# Editing a minibinder against an ABM domain-containing protein

The target was an ABM domain-containing protein from Actinomycetota.

Target sequence: MVIVAGHLVVDPQHRDDYLSGCVEVVRQARRTAGCLDFALSADLIDPGRVNIFERWESQAAVEAFRGGGTSDEQAASIRCASVAEYDVEGERTLI

Starting binder: SHYTFGLELYIHFRDLAEDESAPPDIREAGREALELASIYRKPDEPGYRRRAREALEKARRAAGKLRRGGERYRESYAALRWLIEDMERRLAQ

Here is the predicted structure of the unmutated complex.
Amino acid sequence: MVIVAGHLVVDPQHRDDYLSGCVEVVRQARRTAGCLDFALSADLIDPGRVNIFERWESQAAVEAFRGGGTSDEQAASIRCASVAEYDVEGERTLI
Amino acid sequence: SHYTFGLELYIHFRDLAEDESAPPDIREAGREALELASIYRKPDEPGYRRRAREALEKARRAAGKLRRGGERYRESYAALRWLIEDMERRLAQ
């Protein structure tokens, strides 16, 4: 199981437009075989921060996903990013 | 995923293209690599295969510039080589 998680920082004035431009890629990802979870969310505290969480059955599923959706304008508004992939051997349900 | 990895490459080459401490030919290599990264992120756009082939020619020259730039640009060179090879693999399918 693979988790992809972290955040992007965009210009705060562009965060809503950035997230609006991501709606279709989120829908596409959630319909993709092997996608267990896919979310982009506005941070509660930092107005330029977008939090990322993805969960995939396998590395092959992650690599097969072709959700390109973001425009060059969206990508140009990204100031920095910190996103990693985590190989996870198991899970324990807490709730 | 291809979504987030393509964004990392885009950011890397944008920053290289805008690095005022870098030589002009390295900044140009950054712009040429950025063009390929932009196309790589958008496989569903019309003319994708044609634009990718055209951008690959520029990106191969950009890789040569980065290689000649020495140790400082070794990671940028490796990232661009990976992108070129993955794009070539996609076009071969």

All structures and changes in binding were computed, not measured.

## Step 1: p.Ser1Thr/p.Tyr3Trp

With p.Ser1Thr/p.Tyr3Trp, predicted affinity was about the same, so the starting binder remained the parent sequence. The edits preserved a hydroxyl at the binder's N-terminus and an aromatic ring in helix 1, but neither design could be placed reliably on the target.

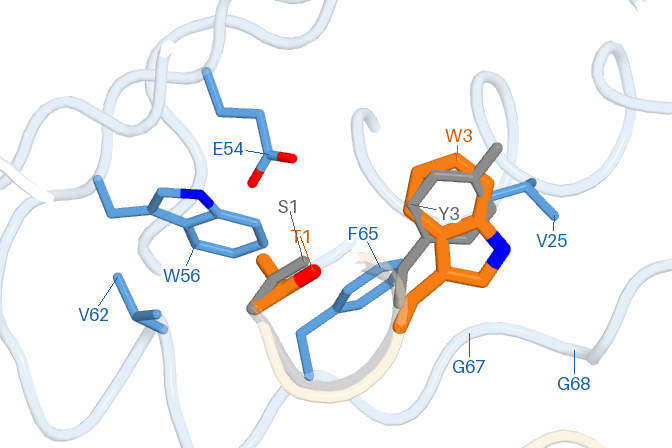
The p.Ser1Thr/p.Tyr3Trp edits, with old side chains gray, new ones orange, and target residues, including Val25, Glu54 and Phe65, blue. Throughout, dashed lines are the polar contacts of just the one model drawn; the description keeps to bonds found in a majority of the models.

## Step 2: p.Lys42Thr

The p.Lys42Thr edit left predicted affinity essentially unchanged and was not kept. It removed a positive charge from a binder loop, and the shorter threonine made no consistent contact with the target.

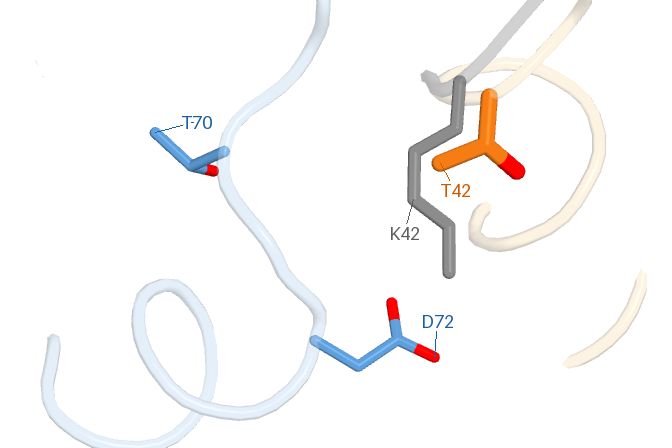
The p.Lys42Thr edit with target Thr70 and Asp72.

## Step 3: p.His2Phe/p.Lys42Ser

The p.His2Phe/p.Lys42Ser variant was expected to bind much like the parent sequence, which stayed in place. Helix 1 gained a hydrophobic ring and the loop lost a charge, but the binding geometry remained uncertain.

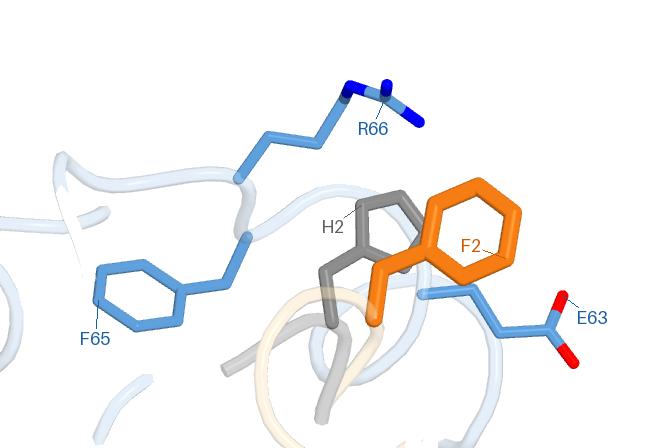
The p.His2Phe edit with target Glu63, Phe65 and Arg66.

## Step 4: p.Tyr10Arg

Predicted affinity was lower with p.Tyr10Arg, and the edit was dropped. No dependable contacts explained this, though a flexible, charged side chain may have suited this helix 1 position less than an aromatic ring.

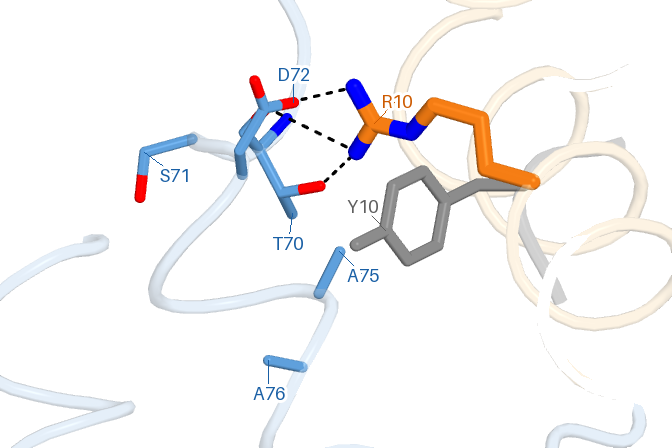
The p.Tyr10Arg edit with target Asp72, Ala75 and Ala76.

## Step 5: p.Leu7Pro

The p.Leu7Pro variant was expected to be a weaker binder and was set aside. Its contacts were unresolved, but proline lacks the backbone amide hydrogen used in helical hydrogen bonds, so it plausibly distorted helix 1.

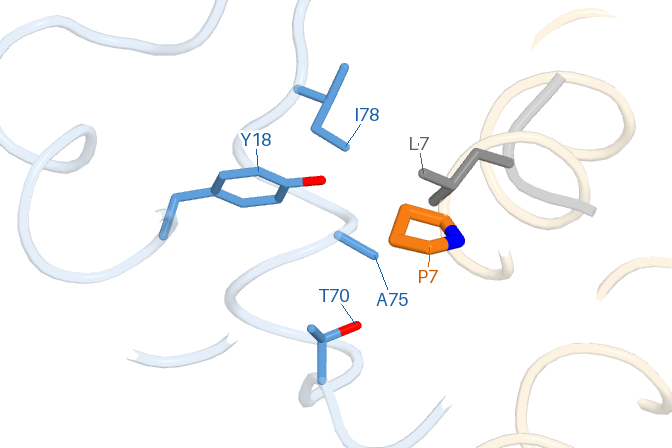
The p.Leu7Pro edit with target Thr70, Ala75 and Ile78.

## Step 6: p.Tyr3Lys

The p.Tyr3Lys edit lowered predicted affinity and was discarded. Again there was no trustworthy geometry, although the earlier tolerance of tryptophan suggested that binder position 3 preferred a ring to a charged chain.

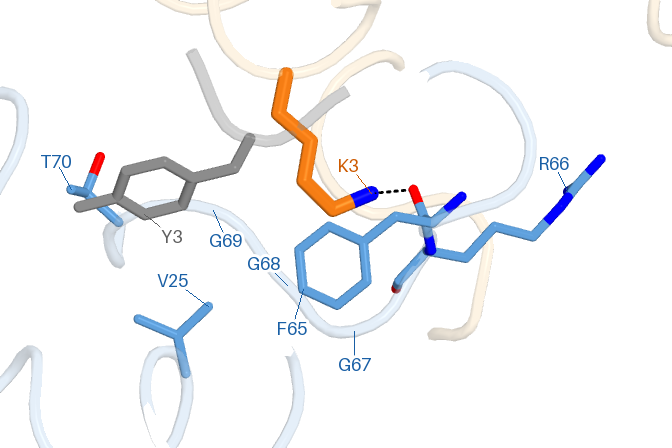
The p.Tyr3Lys edit with target Val25, Phe65, Arg66 and Thr70.

## Step 7: p.Pro43Leu

Predicted affinity hardly moved with p.Pro43Leu, so proline stayed. Leucine would allow this binder loop more freedom and add hydrophobic surface, but neither residue's contacts could be assigned.

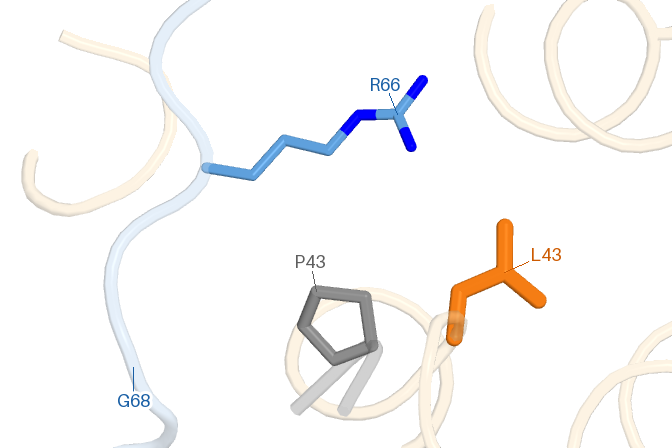
The p.Pro43Leu edit with target Arg66 and Gly68.

## Step 8: p.His2Lys

With p.His2Lys, the design was expected to be neither a stronger nor a weaker binder, and histidine was retained. A positive charge at the start of helix 1 did not settle the binder's placement.

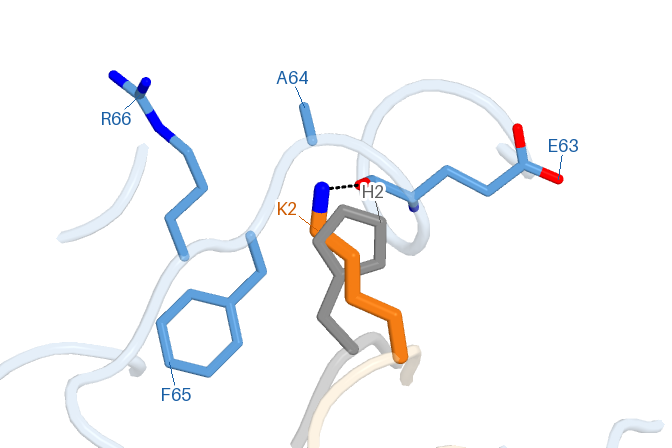
The p.His2Lys edit with target Glu63, Ala64, Phe65 and Arg66.

## Step 9: p.Ser38Arg

The p.Ser38Arg edit made no appreciable difference to predicted affinity. It put a long, positive side chain on helix 2, with no identifiable target partner. The starting binder was still the parent sequence.

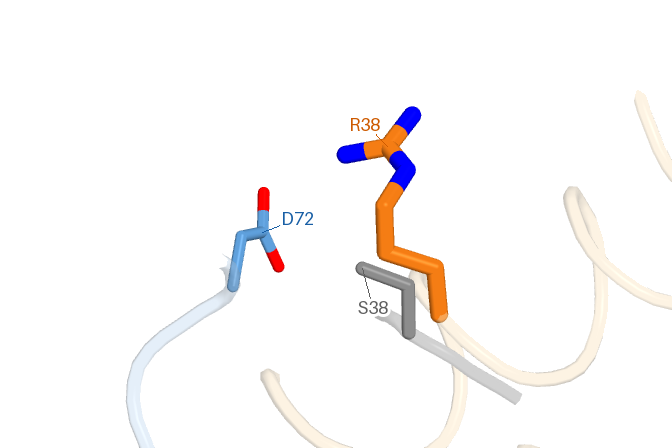
The p.Ser38Arg edit with target Asp72.

## Step 10: p.Tyr10Phe

Predicted affinity was higher with p.Tyr10Phe, and this variant became the parent sequence. Whereas the tyrosine's placement had been uncertain, binder Phe10 rested against target Asp72, Ala75 and Ala76.

Two alanines offer a small nonpolar patch on a helix, which may have suited a ring without a hydroxyl. That reading also fitted step 4: phenylalanine ranked above tyrosine, and tyrosine above charged arginine.

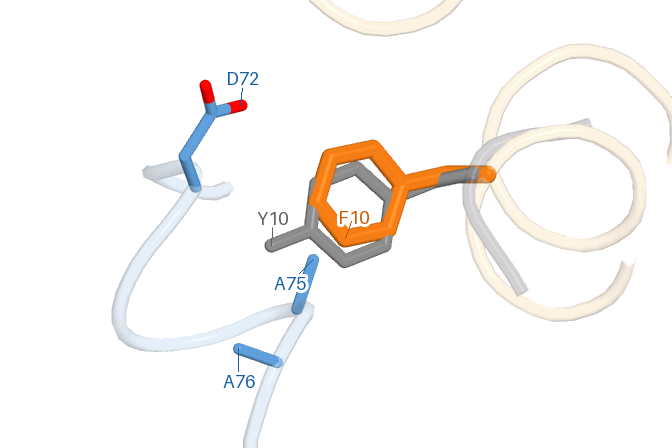
The p.Tyr10Phe edit with target Asp72, Ala75 and Ala76.

## Step 11: p.Ile11Val/p.Asp15Asn

The p.Ile11Val/p.Asp15Asn variant was expected to be a much stronger binder, and both edits were carried forward. In binder helix 1, Ile11 had touched target Ile78, while the smaller Val11 met both Ile78 and Cys80. Binder Asp15 had lacked a lasting partner, but Asn15 formed a hydrogen bond to the backbone of target Arg79. Unlike a carboxylate, an amide can donate hydrogen bonds as well as accept them, which may have suited this strand.

The binder also shifted. Its Ser1 gained a hydrogen bond to target Glu54 and contact with Trp56, and its His2 formed a backbone hydrogen bond with target Val62. Meanwhile, binder Leu7 lost contact with target Ala75, and binder Phe10 with target Asp72 and Ala76. Neither edit was tried alone, so the credit belonged to the pair.

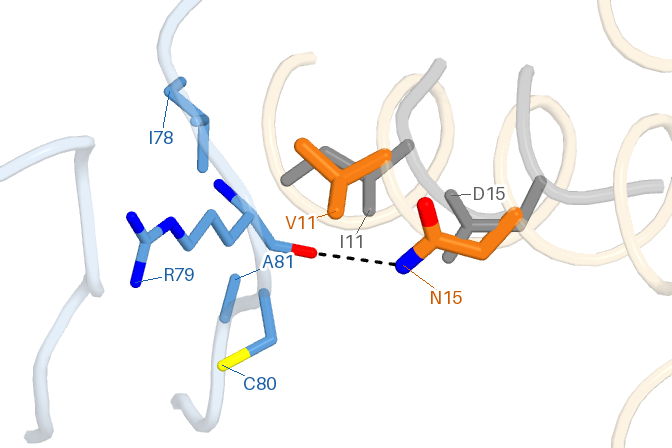
The p.Ile11Val/p.Asp15Asn edits with target Ile78, Arg79, Cys80 and Ala81.

## Step 12: p.His2Ser/p.Tyr3Phe

Predicted affinity was far lower with p.His2Ser/p.Tyr3Phe, and the pair was dropped. Binder His2 had made backbone hydrogen bonds with target Val62 and Phe65 and lain against Val62, Glu63 and Arg66. Serine had only a bond to the Phe65 backbone and contact with Arg66.

Binder Tyr3 had nestled against target Val25, Phe65 and Arg66, hydrogen-bonding to Thr70 and the Phe65 backbone. Phenylalanine, lacking the hydroxyl, instead met target Cys22, Val25 and Leu40. Binder Ser1 and Thr4 also lost bonds to target Glu54. Gains elsewhere apparently could not offset this disturbed N-terminus, though neither edit could be blamed alone.

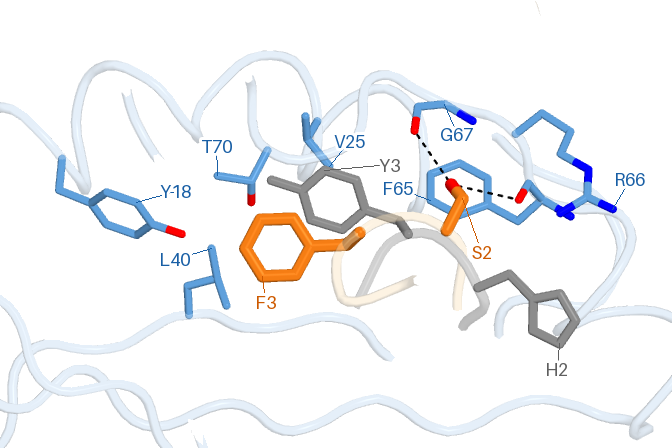
The p.His2Ser/p.Tyr3Phe edits with target Val25, Leu40, Phe65, Arg66 and Thr70.

## Step 13: p.Tyr3Arg

With p.Tyr3Arg, the design was expected to be a much weaker binder, so tyrosine stayed. Arginine held none of the ring's contacts, the binder moved, and its Ser1 lost its hold on target Glu54 and Trp56. As with lysine in step 6, a positive chain probably fitted poorly beside the target's nonpolar Val25 and Phe65 and positive Arg66.

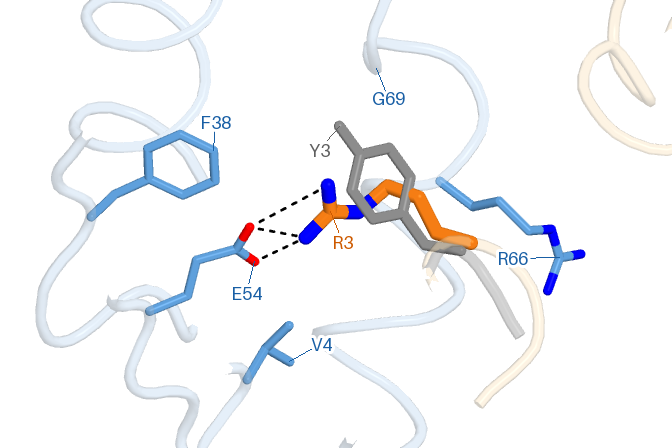
The p.Tyr3Arg edit, with the old binder overlaid on the new pose, and target Phe38, Glu54 and Arg66.

## Step 14: p.Glu8Val

The p.Glu8Val edit gave higher predicted affinity and joined the parent sequence. In helix 1, binder Glu8 had touched target Ala81 and Val83 and hydrogen-bonded to the Val83 backbone. Valine gave up that bond but kept both neighbours, while binder Tyr3 gained contact with target Gly69. Covering this nonpolar strand surface without partly burying a charge may have outweighed the lost bond.

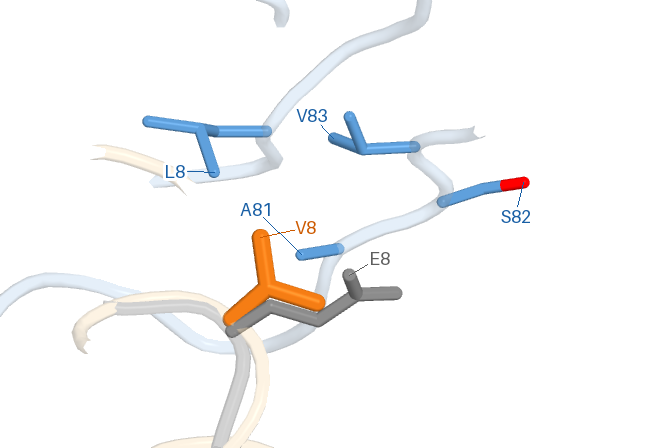
The p.Glu8Val edit with target Leu8, Ala81, Ser82 and Val83.

## Step 15: p.Ser1Asp

Predicted affinity fell sharply with p.Ser1Asp, which was not kept. Binder Ser1 had hydrogen-bonded to target Glu54 and sat against Trp56 and Phe65. Aspartate instead brought a negative charge close to Glu54 and contacted target Val62 and Phe65. Binder His2 and Tyr3 lost backbone bonds to those two residues, suggesting that repulsion had unsettled the neighbouring positions too.

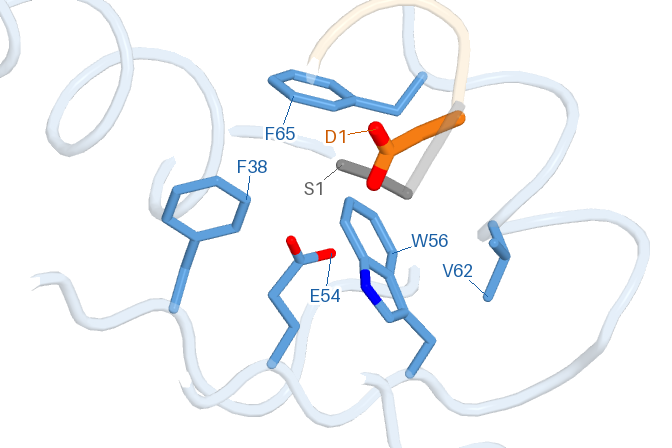
The p.Ser1Asp edit with target Glu54, Trp56, Val62 and Phe65.

## Step 16: p.Gln93Ala

The p.Gln93Ala variant was expected to bind about as well as the parent sequence and was not adopted. The binder's C-terminal glutamine had only grazed target Glu63, and alanine had no persistent partner, so little was probably at stake.

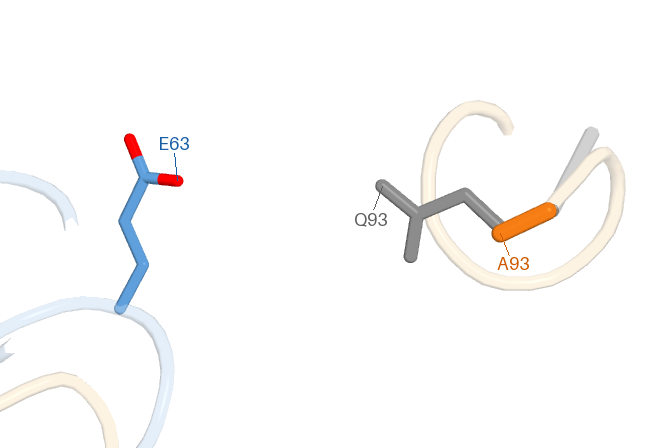
The p.Gln93Ala edit with target Glu63.

## The final design

The best design was the step 14 variant, p.Glu8Val/p.Tyr10Phe/p.Ile11Val/p.Asp15Asn. It was expected to be a much stronger binder than the start, and its interface was modelled with confidence.

Final binder: SHYTFGLVLFVHFRNLAEDESAPPDIREAGREALELASIYRKPDEPGYRRRAREALEKARRAAGKLRRGGERYRESYAALRWLIEDMERRLAQ

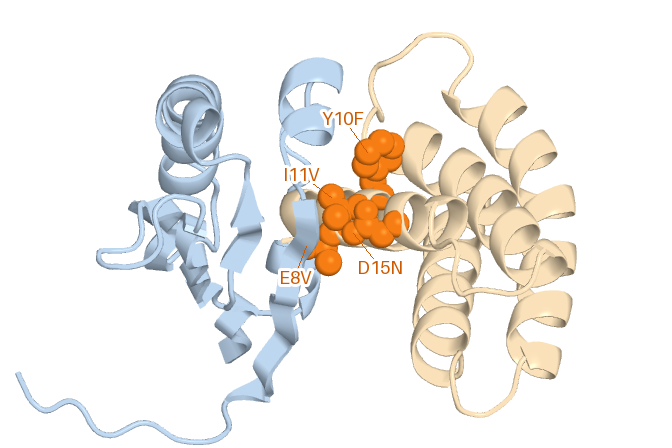
The final complex, with the target pale blue, the binder pale orange, and side chains differing from the start as orange spheres.

## What the predictions favored

Binder helix 1 and the residue preceding it carried most of the interface. The predictions favored a small, uncharged hydrogen-bond donor at position 1, facing target Glu54, and tyrosine at position 3, against target Val25, Phe65 and Arg66. Between them, His2 bonded to the target backbone, although its side-chain requirements remained unclear.

Further along, they favored nonpolar side chains: Leu7 and Phe10 near target Ala75, and Val8 against target Ala81 and Val83. Binder Val11 and Asn15 were favored as a pair, meeting the target from Ile78 to Cys80. Outside this helix, binder Arg41 and Lys42 formed salt bridges with target Asp72, and binder Arg89 with target Glu63, but their value in the final interface was untested.

The predictions argued against a negative charge at binder position 1, positive charges at 3 or 10, proline at 7, and exchanging His2 and Tyr3 together for serine and phenylalanine.